# Side-chain swaps in a minibinder for a lipocalin-like protein

The starting design is a helical, 93-residue minibinder against a lipocalin-like domain-containing protein from Intrasporangiaceae.

Target: MDLLGQLEGTWHIVATTFPMWLSGKRTSPTFTYARRGDALEDDVAFQSGGRTKHIRGIDTPTGPTSFEWRGNGLLKVLSSRWQVTHLADDRSCAIITFDKTLFTPAGVDVISRSAAPDDAMWRAIDEELARQGNAGVQRLTPNAVREPS

Starting binder: QDYLEFLQHMDVDHDALADEAVKEGKLSKRTARKMKRAFKKVLKTLTDEEREKLAKLVMKMFEIIEDEDYSEEKEKELDKEIDEFVKEVEKRQ

Backbone model:
């Protein structure tokens, strides 16, 4: 199965460097990918103000593990360059790195099929982040079901 | 404005943005050409503070494009803010 097929479906963002996720204003962020020919349809979804919000675009391969994102419609004037720098053998999680832009430094998202990775998965993720030299990646708290006492 | 904060993480094609605003009927061709020339002149030399101000101008442009109706008043305000931004950058140089 090629990389596009391996990425298809929904991934929860479980750790990140990006303030938009870390602020707590936008919760339960996901990436959903659907293959369209040699590209991926891309749906970034999250909860904000009690509503589900979406930012949609197209990911076009620019190399074996790299992509350029472009927004749909009016957002087509926006672009981002990103790479899969790690994909677990069982496809349970991945590390996505983003090139710097005019406005922000390079960043990292850790994505997972599960909204709540177990300890073994976190151990593997943390080892790979350290190997890549990626600092400042912070875990996102899953949207709470009420805390057990 | 959740997607406006998302925009801060993206590269923006400023010429394409101006062209899209004209195509959507939200800016005149004259204003778009002025904007393209102004940004080309100043983008090579921006400080971090100036880049942040530019990002805010880009966000305002997206808000204008996303409005259902054309607003001459919003276009005039954007034009004034672009002029002020360019003057500030040129004065520093």
């Amino acid at each position: 199965m090629d990389l596009l097929g391996q990425l298809e479906g929904t991934w929860h963002i479980v750790a990140t460097t990006f303030p938009m996720w870390l602020s707590g204003k936008r919760t339960s962020p996901t990436f959903t990918y659907a293959r369209r020919g040699d590209a991926l349809e891309d749906d970034v979804a999250f909860q904000s103000g009690g509503r589900t919000k979406h930012i949609r675009g197209i990911d076009t391969p620019t190399g074996p593990t790299s992509f350029e994102w472009r927004g749909n419609g009016l957002l087509k004037v926006l672009s981002s360059r990103w790479q899969v720098t790690h994909l677990a053998d069982d496809r349970s999680c991945a590390i996505i790195t983003f090139d710097k832009t005019l406005f922000t430094p390079a960043g990292v998202d850790v994505i997972s099929r599960s909204a709540a990775p177990d300890d073994a998965m976190w151990r593997a993720i943390d080892e790979e982040l350290a190997r890549q030299g990626n600092a400042g990646v912070q875990r996102l708290t899953p949207n709470a079901v009420r805390e057990p006492s | 404005q959740d997607y406006l904060e998302f925009l801060q993480h993206m590269d923006v094609d400023h010429d394409a943005l101006a062209d899209e605003a004209v195509k959507e009927g939200k800016l005149s061709k004259r204003t778009a050409r002025k904007m393209k020339r102004a940004f080309k002149k100043v983008l090579k030399t921006l400080t971090d503070e100036e880049r942040e101000k530019l990002a805010k101008l880009v966000m305002k442009m997206f808000e204008i494009i996303e409005d259902e109706d054309y607003s001459e008043e919003k276009e005039k305000e954007l034009d004034k803010e672009i002029d002020e931004f360019v003057k500030e950058v040129e004065k520093r140089q």

The binder's first helix lies by target F18, M20 and R26, and the following loop pairs its backbone with target V77 and S79. Helices 2 and 4 meet the target's L74–L78 stretch, with helix 4 also reaching target L102 and F103.

All structures and binding effects here come from computation, not from experiment. Each mutant is built on and compared with the incumbent, the best design so far.

## R51A

Binder R51, in helix 4, rests against target L102. With alanine there, predicted affinity is about the same, so the starting design stays. A51 only grazes target L102 and F103, which suggests the arginine contributes little.

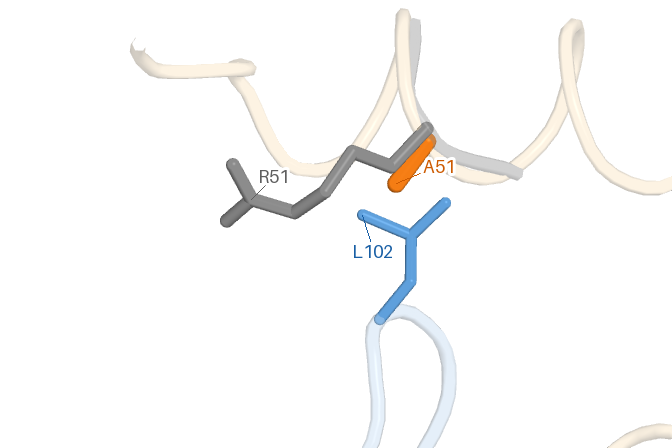
R51A beside target L102, with the old side chain gray, the new one orange and target residues blue. These views use one predicted model apiece and draw its polar contacts as dashes; some don't hold up in repeat predictions, and the text doesn't count them.

## Q8M

Binder Q8, in helix 1, skims target T101, F103 and T104. The mutant is predicted to bind better and becomes the incumbent. M8 lies against target F103 and makes a backbone hydrogen bond to target T104, while binder L54 also gains contact with F103. A flexible, nonpolar side chain probably covers that ring better than an amide does.

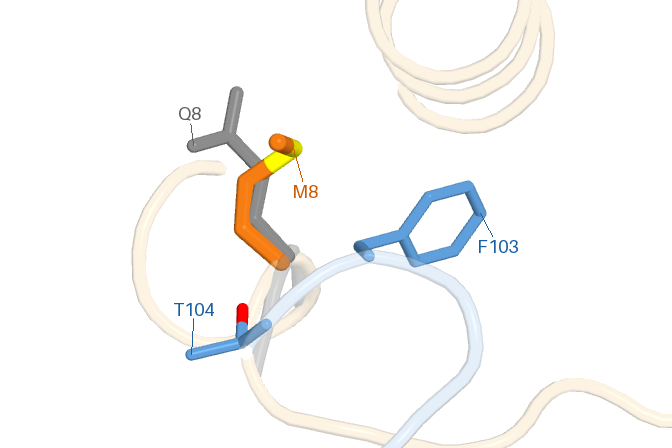
Q8M with target F103 and T104.

## H9Q/R51K

Binder H9 contacts target F18 and M20, and R51 leans on target L102. Together these swaps are predicted to improve binding, and both are kept. Q9 retains target F18, while K51 touches target L102 and F103 and hydrogen-bonds to the L102 backbone. That bond may help, but neither swap is tested alone.

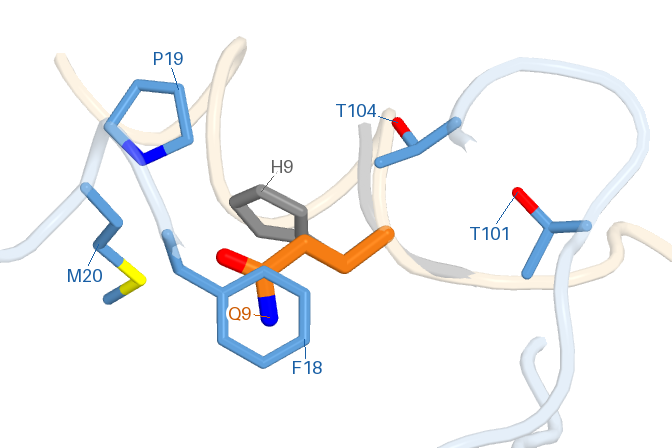
H9Q among target F18, P19, M20, T101 and T104.

## K51F

Binder K51 has that backbone hydrogen bond and side-chain contact with target L102 and F103. Phenylalanine is expected to make a much weaker binder and is dropped. The mutant has no reliable placement on the target, so I can only guess that a rigid ring fits poorly where slender or small side chains are accepted.

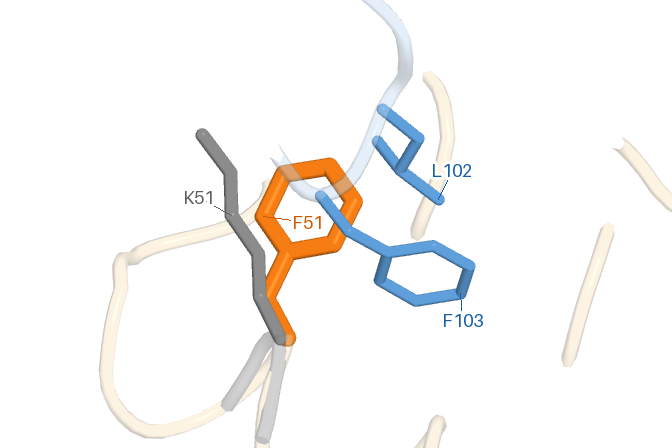
K51F laid onto the earlier design's pose, with target L102 and F103.

## K51W

Tryptophan replaces the same lysine beside target L102 and F103. It ranks far lower, and K51 stays. Again the complex cannot be modelled with confidence. Nonpolar neighbors evidently do not guarantee room for an aromatic.

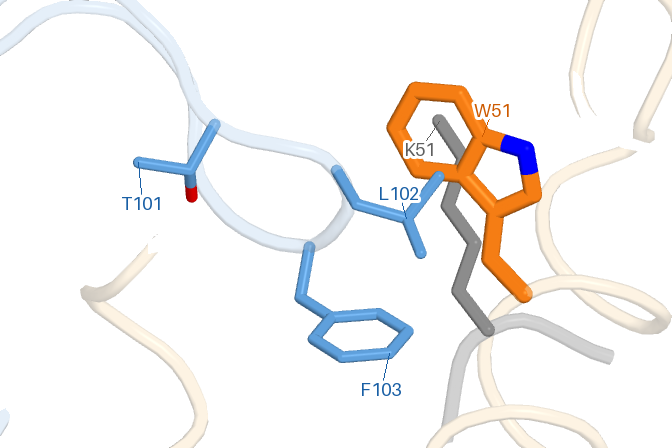
K51W near target T101, L102 and F103.

## M10S

Binder M10, in the loop after helix 1, nestles against target W69, L78 and S80. Predicted affinity is far lower with serine, so methionine remains. No dependable binding arrangement emerges. A small hydroxyl side chain would presumably leave this largely hydrophobic patch unfilled.

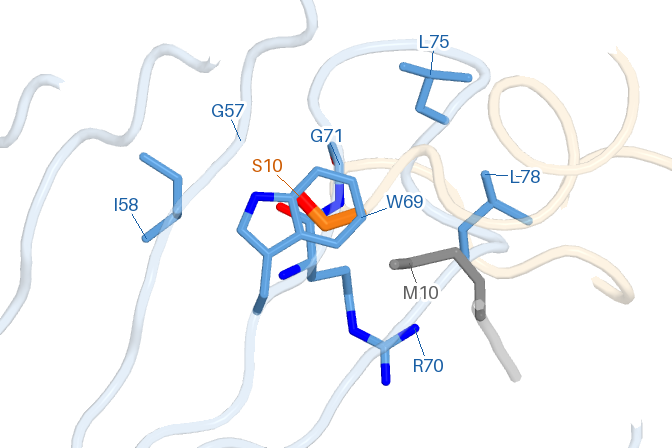
M10S laid onto the earlier design's pose, near target W69, L75 and L78.

## L43F/F62L

Binder L43, in a loop, hardly reaches target L102, whereas F62 in helix 4 spans target L74, L75, V77 and L78. The double mutant is predicted to bind worse and is discarded. F43 finds no stable partner, L62 merely brushes the patch, and binder K51 loses its hydrogen bond. Shrinking position 62 is the likelier cause, though the swaps are not separated.

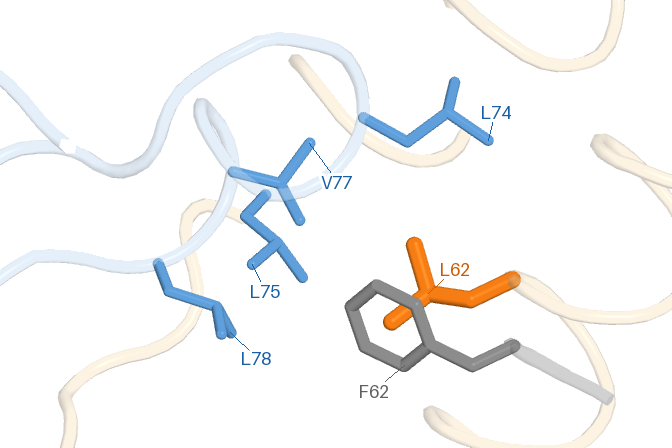
F62L facing target L74, L75, V77 and L78.

## D2S/E20Q

Binder D2 forms a salt bridge and a backbone hydrogen bond with target R26. E20, in helix 2, bridges to target K76 and touches target L74. This mutant ranks lower, leaving the incumbent in place. Both salt bridges disappear, and although binder E5 gains one with target K25, removing acids from this basic surface may be costly. Either swap could be responsible.

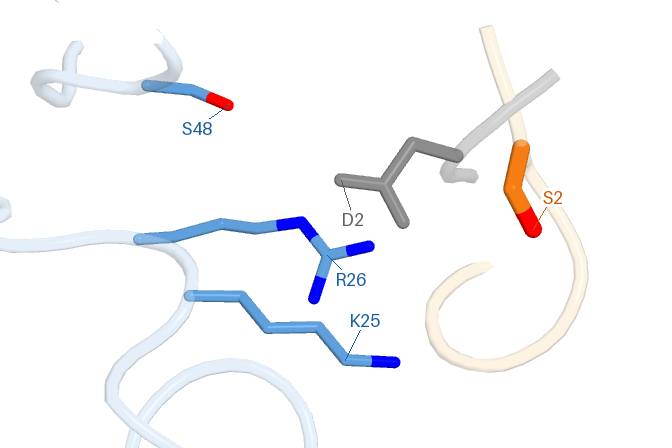
D2S near target K25, R26 and S48.

## M10F/D11N/A55L

Binder M10 sits against target W69, L78 and S80, and A55 in helix 4 meets target F103. D11 pairs with the target S79 backbone, bridges to target R81 and contacts target T101 and L102. Predicted affinity is higher, and all three swaps carry forward.

F10 and L55 keep their predecessors' partners, while N11 retains only the backbone pairing. Binder E5 also gains polar contacts with target S23 and K25. Fuller hydrophobic packing may outweigh the lost salt bridge, but no single swap can claim the gain.

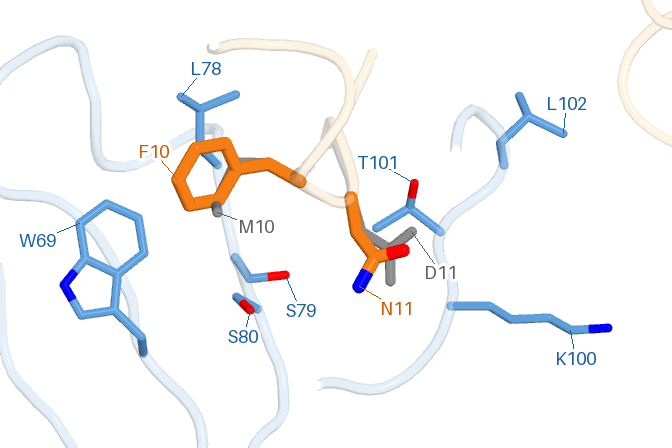
M10F and D11N with target W69, L78, S79, S80 and the K100–L102 segment.

## N11R

Binder N11 holds the target S79 backbone through its own main chain. Arginine is predicted to impair binding, so asparagine stays. The pairing survives, and contacts alone do not explain the drop. A positive charge may be unwelcome near target R81 and K100.

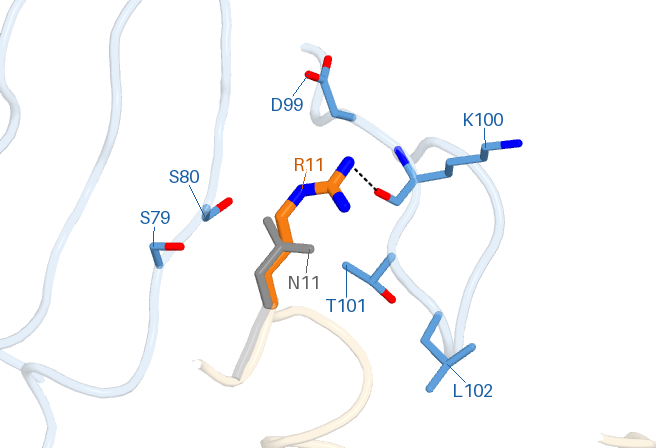
N11R near target S79, S80 and D99–L102.

## M8N/V12A/L17F

Binder M8 contacts target F103 and the T101 backbone, loop residue V12 touches target L78, and L17 in helix 2 touches target V77. The triple mutant is expected to be a far weaker binder and is set aside. Its position on the target is too uncertain to interpret, and three nonpolar contacts change at once, so the cause is unresolved.

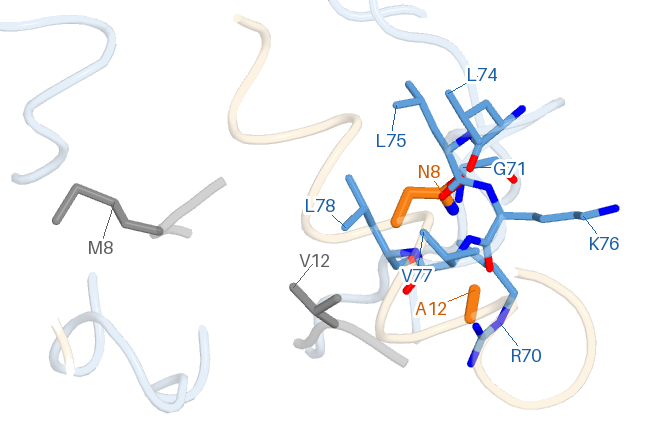
M8N and V12A laid onto the earlier design's pose, with target L74–L78.

## E20H/L55Y

Binder E20 engages target K76 and L74, while L55 rests on target F103. This pair ranks much lower and is not kept. H20 gives up the salt bridge, Y55 still reaches target F103, and binder E5 loses its polar links to target S23, K25 and R26. Those distant changes hint at a shift across the interface, perhaps from tyrosine's bulk.

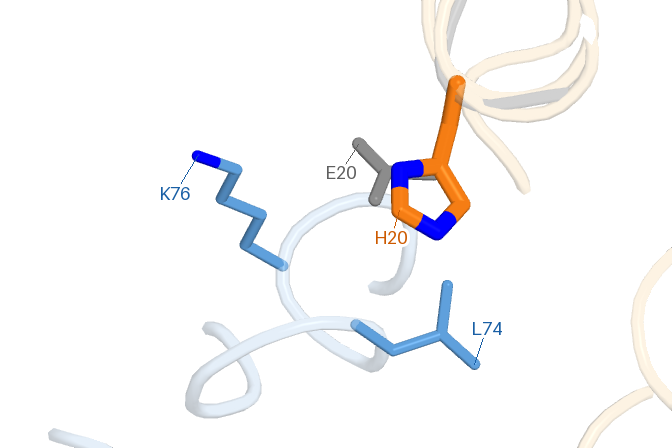
E20H beside target L74 and K76.

## I65E

Binder I65, in helix 4, lies against target L74. With glutamate the design is predicted to bind far worse, and isoleucine is retained. E65 scarcely reaches that leucine, and binder F62 loses hold of it too. A charge probably disrupts this small hydrophobic cluster.

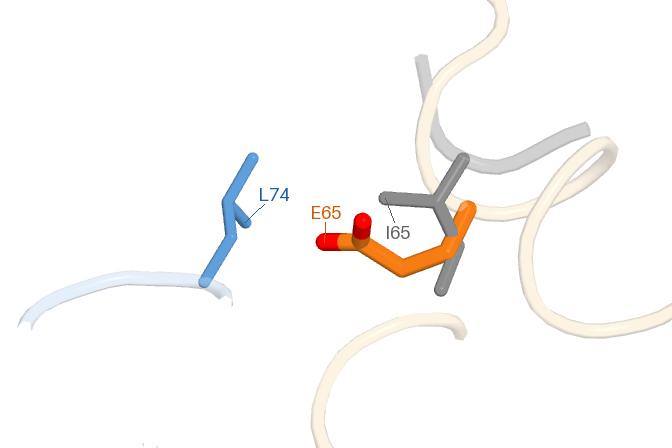
I65E next to target L74.

## E5W/F6D

In helix 1, binder E5 contacts target M20, S23, K25 and R26, while F6 covers target M20, I55, L75 and L78. Predicted affinity is much lower, so the incumbent stands. W5 touches target P19, and D6 keeps target M20 and bridges to target R26. That new bridge seems a poor trade for the glutamate's polar network and most of the ring's packing, though their separate costs are unknown.

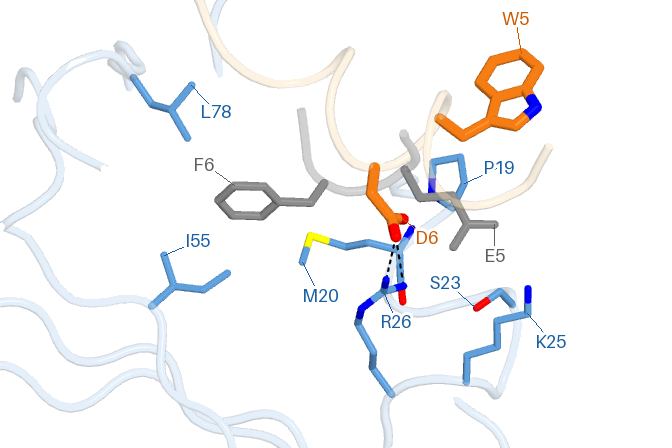
E5W and F6D among target P19, M20, S23, K25, R26, I55 and L78.

## E20Y

This swap changes only binder E20, partner to target K76 and L74. The mutant ranks about level and is not adopted. Y20 keeps contact with target L74 without the salt bridge, so that bridge looks dispensable, at least with tyrosine. This casts more suspicion on D2S and L55Y in the earlier pairs, without proving either responsible.

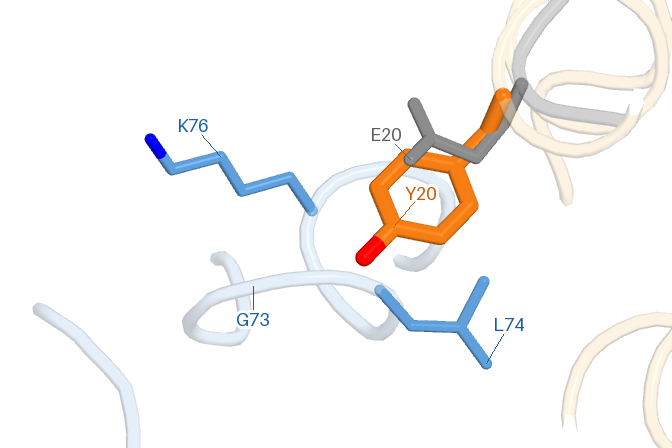
E20Y with target G73, L74 and K76.

## L17F

Binder L17, against target V77, now changes alone. Phenylalanine is predicted to impair binding severely, so leucine stays. F17 still meets target V77, but binder A16 loses that contact and binder V12 loses target L78. The ring likely pushes its neighbors away, which could also account for the M8N/V12A/L17F result.

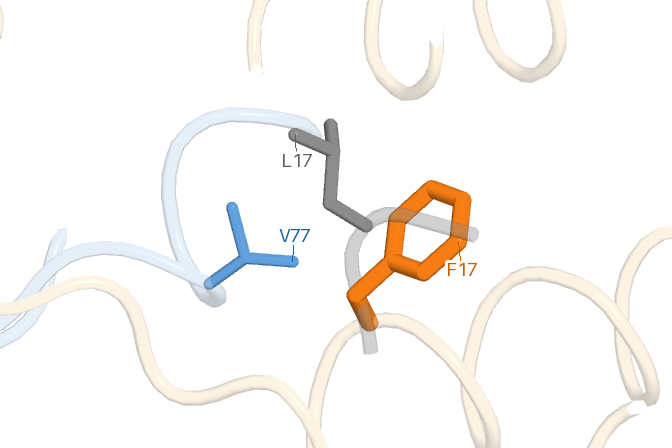
L17F against target V77.

## H14Y

Binder H14, in helix 2, has no persistent contact with the target. The tyrosine mutant is expected to be a stronger binder and takes over as incumbent. Y14 only lightly touches target L102 and F103, and binder V12 loses target L78, so the contacts do not readily explain the gain.

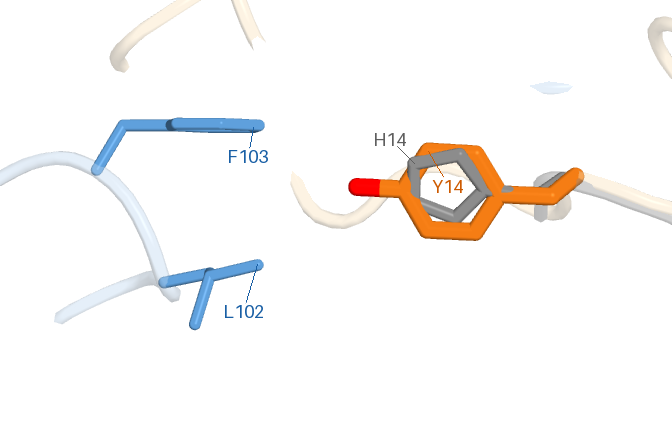
H14Y near target L102 and F103.

## L55N

Binder L55 sits against target F103. Asparagine ranks far lower and is rejected. N55 still reaches the ring, but an amide is probably a poor partner for that nonpolar surface, and binder F6 also loses target L75. Together with the tyrosine mutant, this suggests a preference for a modest aliphatic side chain.

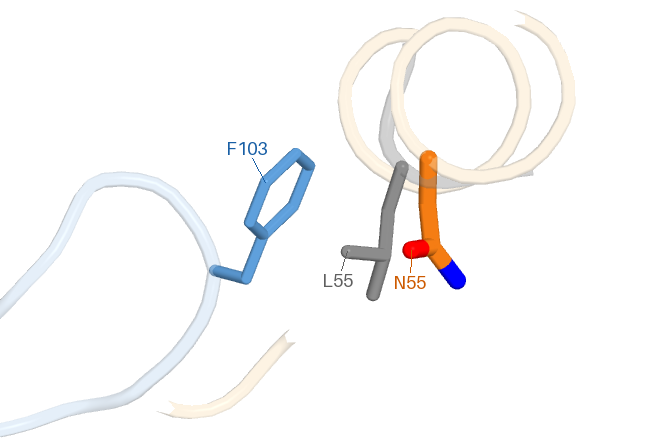
L55N beside target F103.

## The final design and what this target wants

The best design carries Q8M/H9Q/M10F/D11N/H14Y/R51K/A55L. It ranks far higher than the start, and its interface is predicted with confidence.

Final binder: QDYLEFLMQFNVDYDALADEAVKEGKLSKRTARKMKRAFKKVLKTLTDEEKEKLLKLVMKMFEIIEDEDYSEEKEKELDKEIDEFVKEVEKRQ

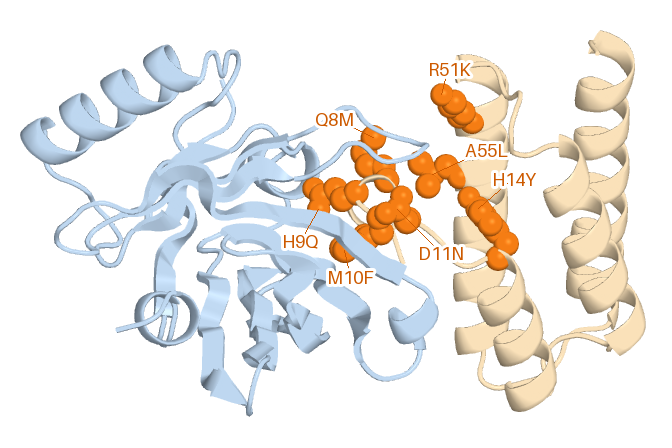
The final complex, with the target pale blue, the binder pale orange and side chains that differ from the start as orange spheres.

The predictions favor hydrophobic coverage of target W69 and L74–L78. That means a large nonpolar residue at binder position 10, leucine at 17, isoleucine at 65 and, judging from combined swaps, phenylalanine at 6 and 62. Around target L102 and F103, they favor binder M8, an aliphatic residue at 55 and a slender one such as lysine at 51. Binder Y14 is also favored, for unclear reasons.

The polar framework comes from binder positions 11 and 13, whose backbones pair with target S79 and V77. The acids at binder 2 and 5, facing target K25 and R26, look worth keeping, while position 20 is more forgiving.

The predictions argue against aromatics at binder 17 and 51, and possibly 55, as well as arginine at 11 and polar replacements such as S10, N55 and E65. A swap can keep its own target contact and still lower predicted affinity, so check what happens to its neighbors too.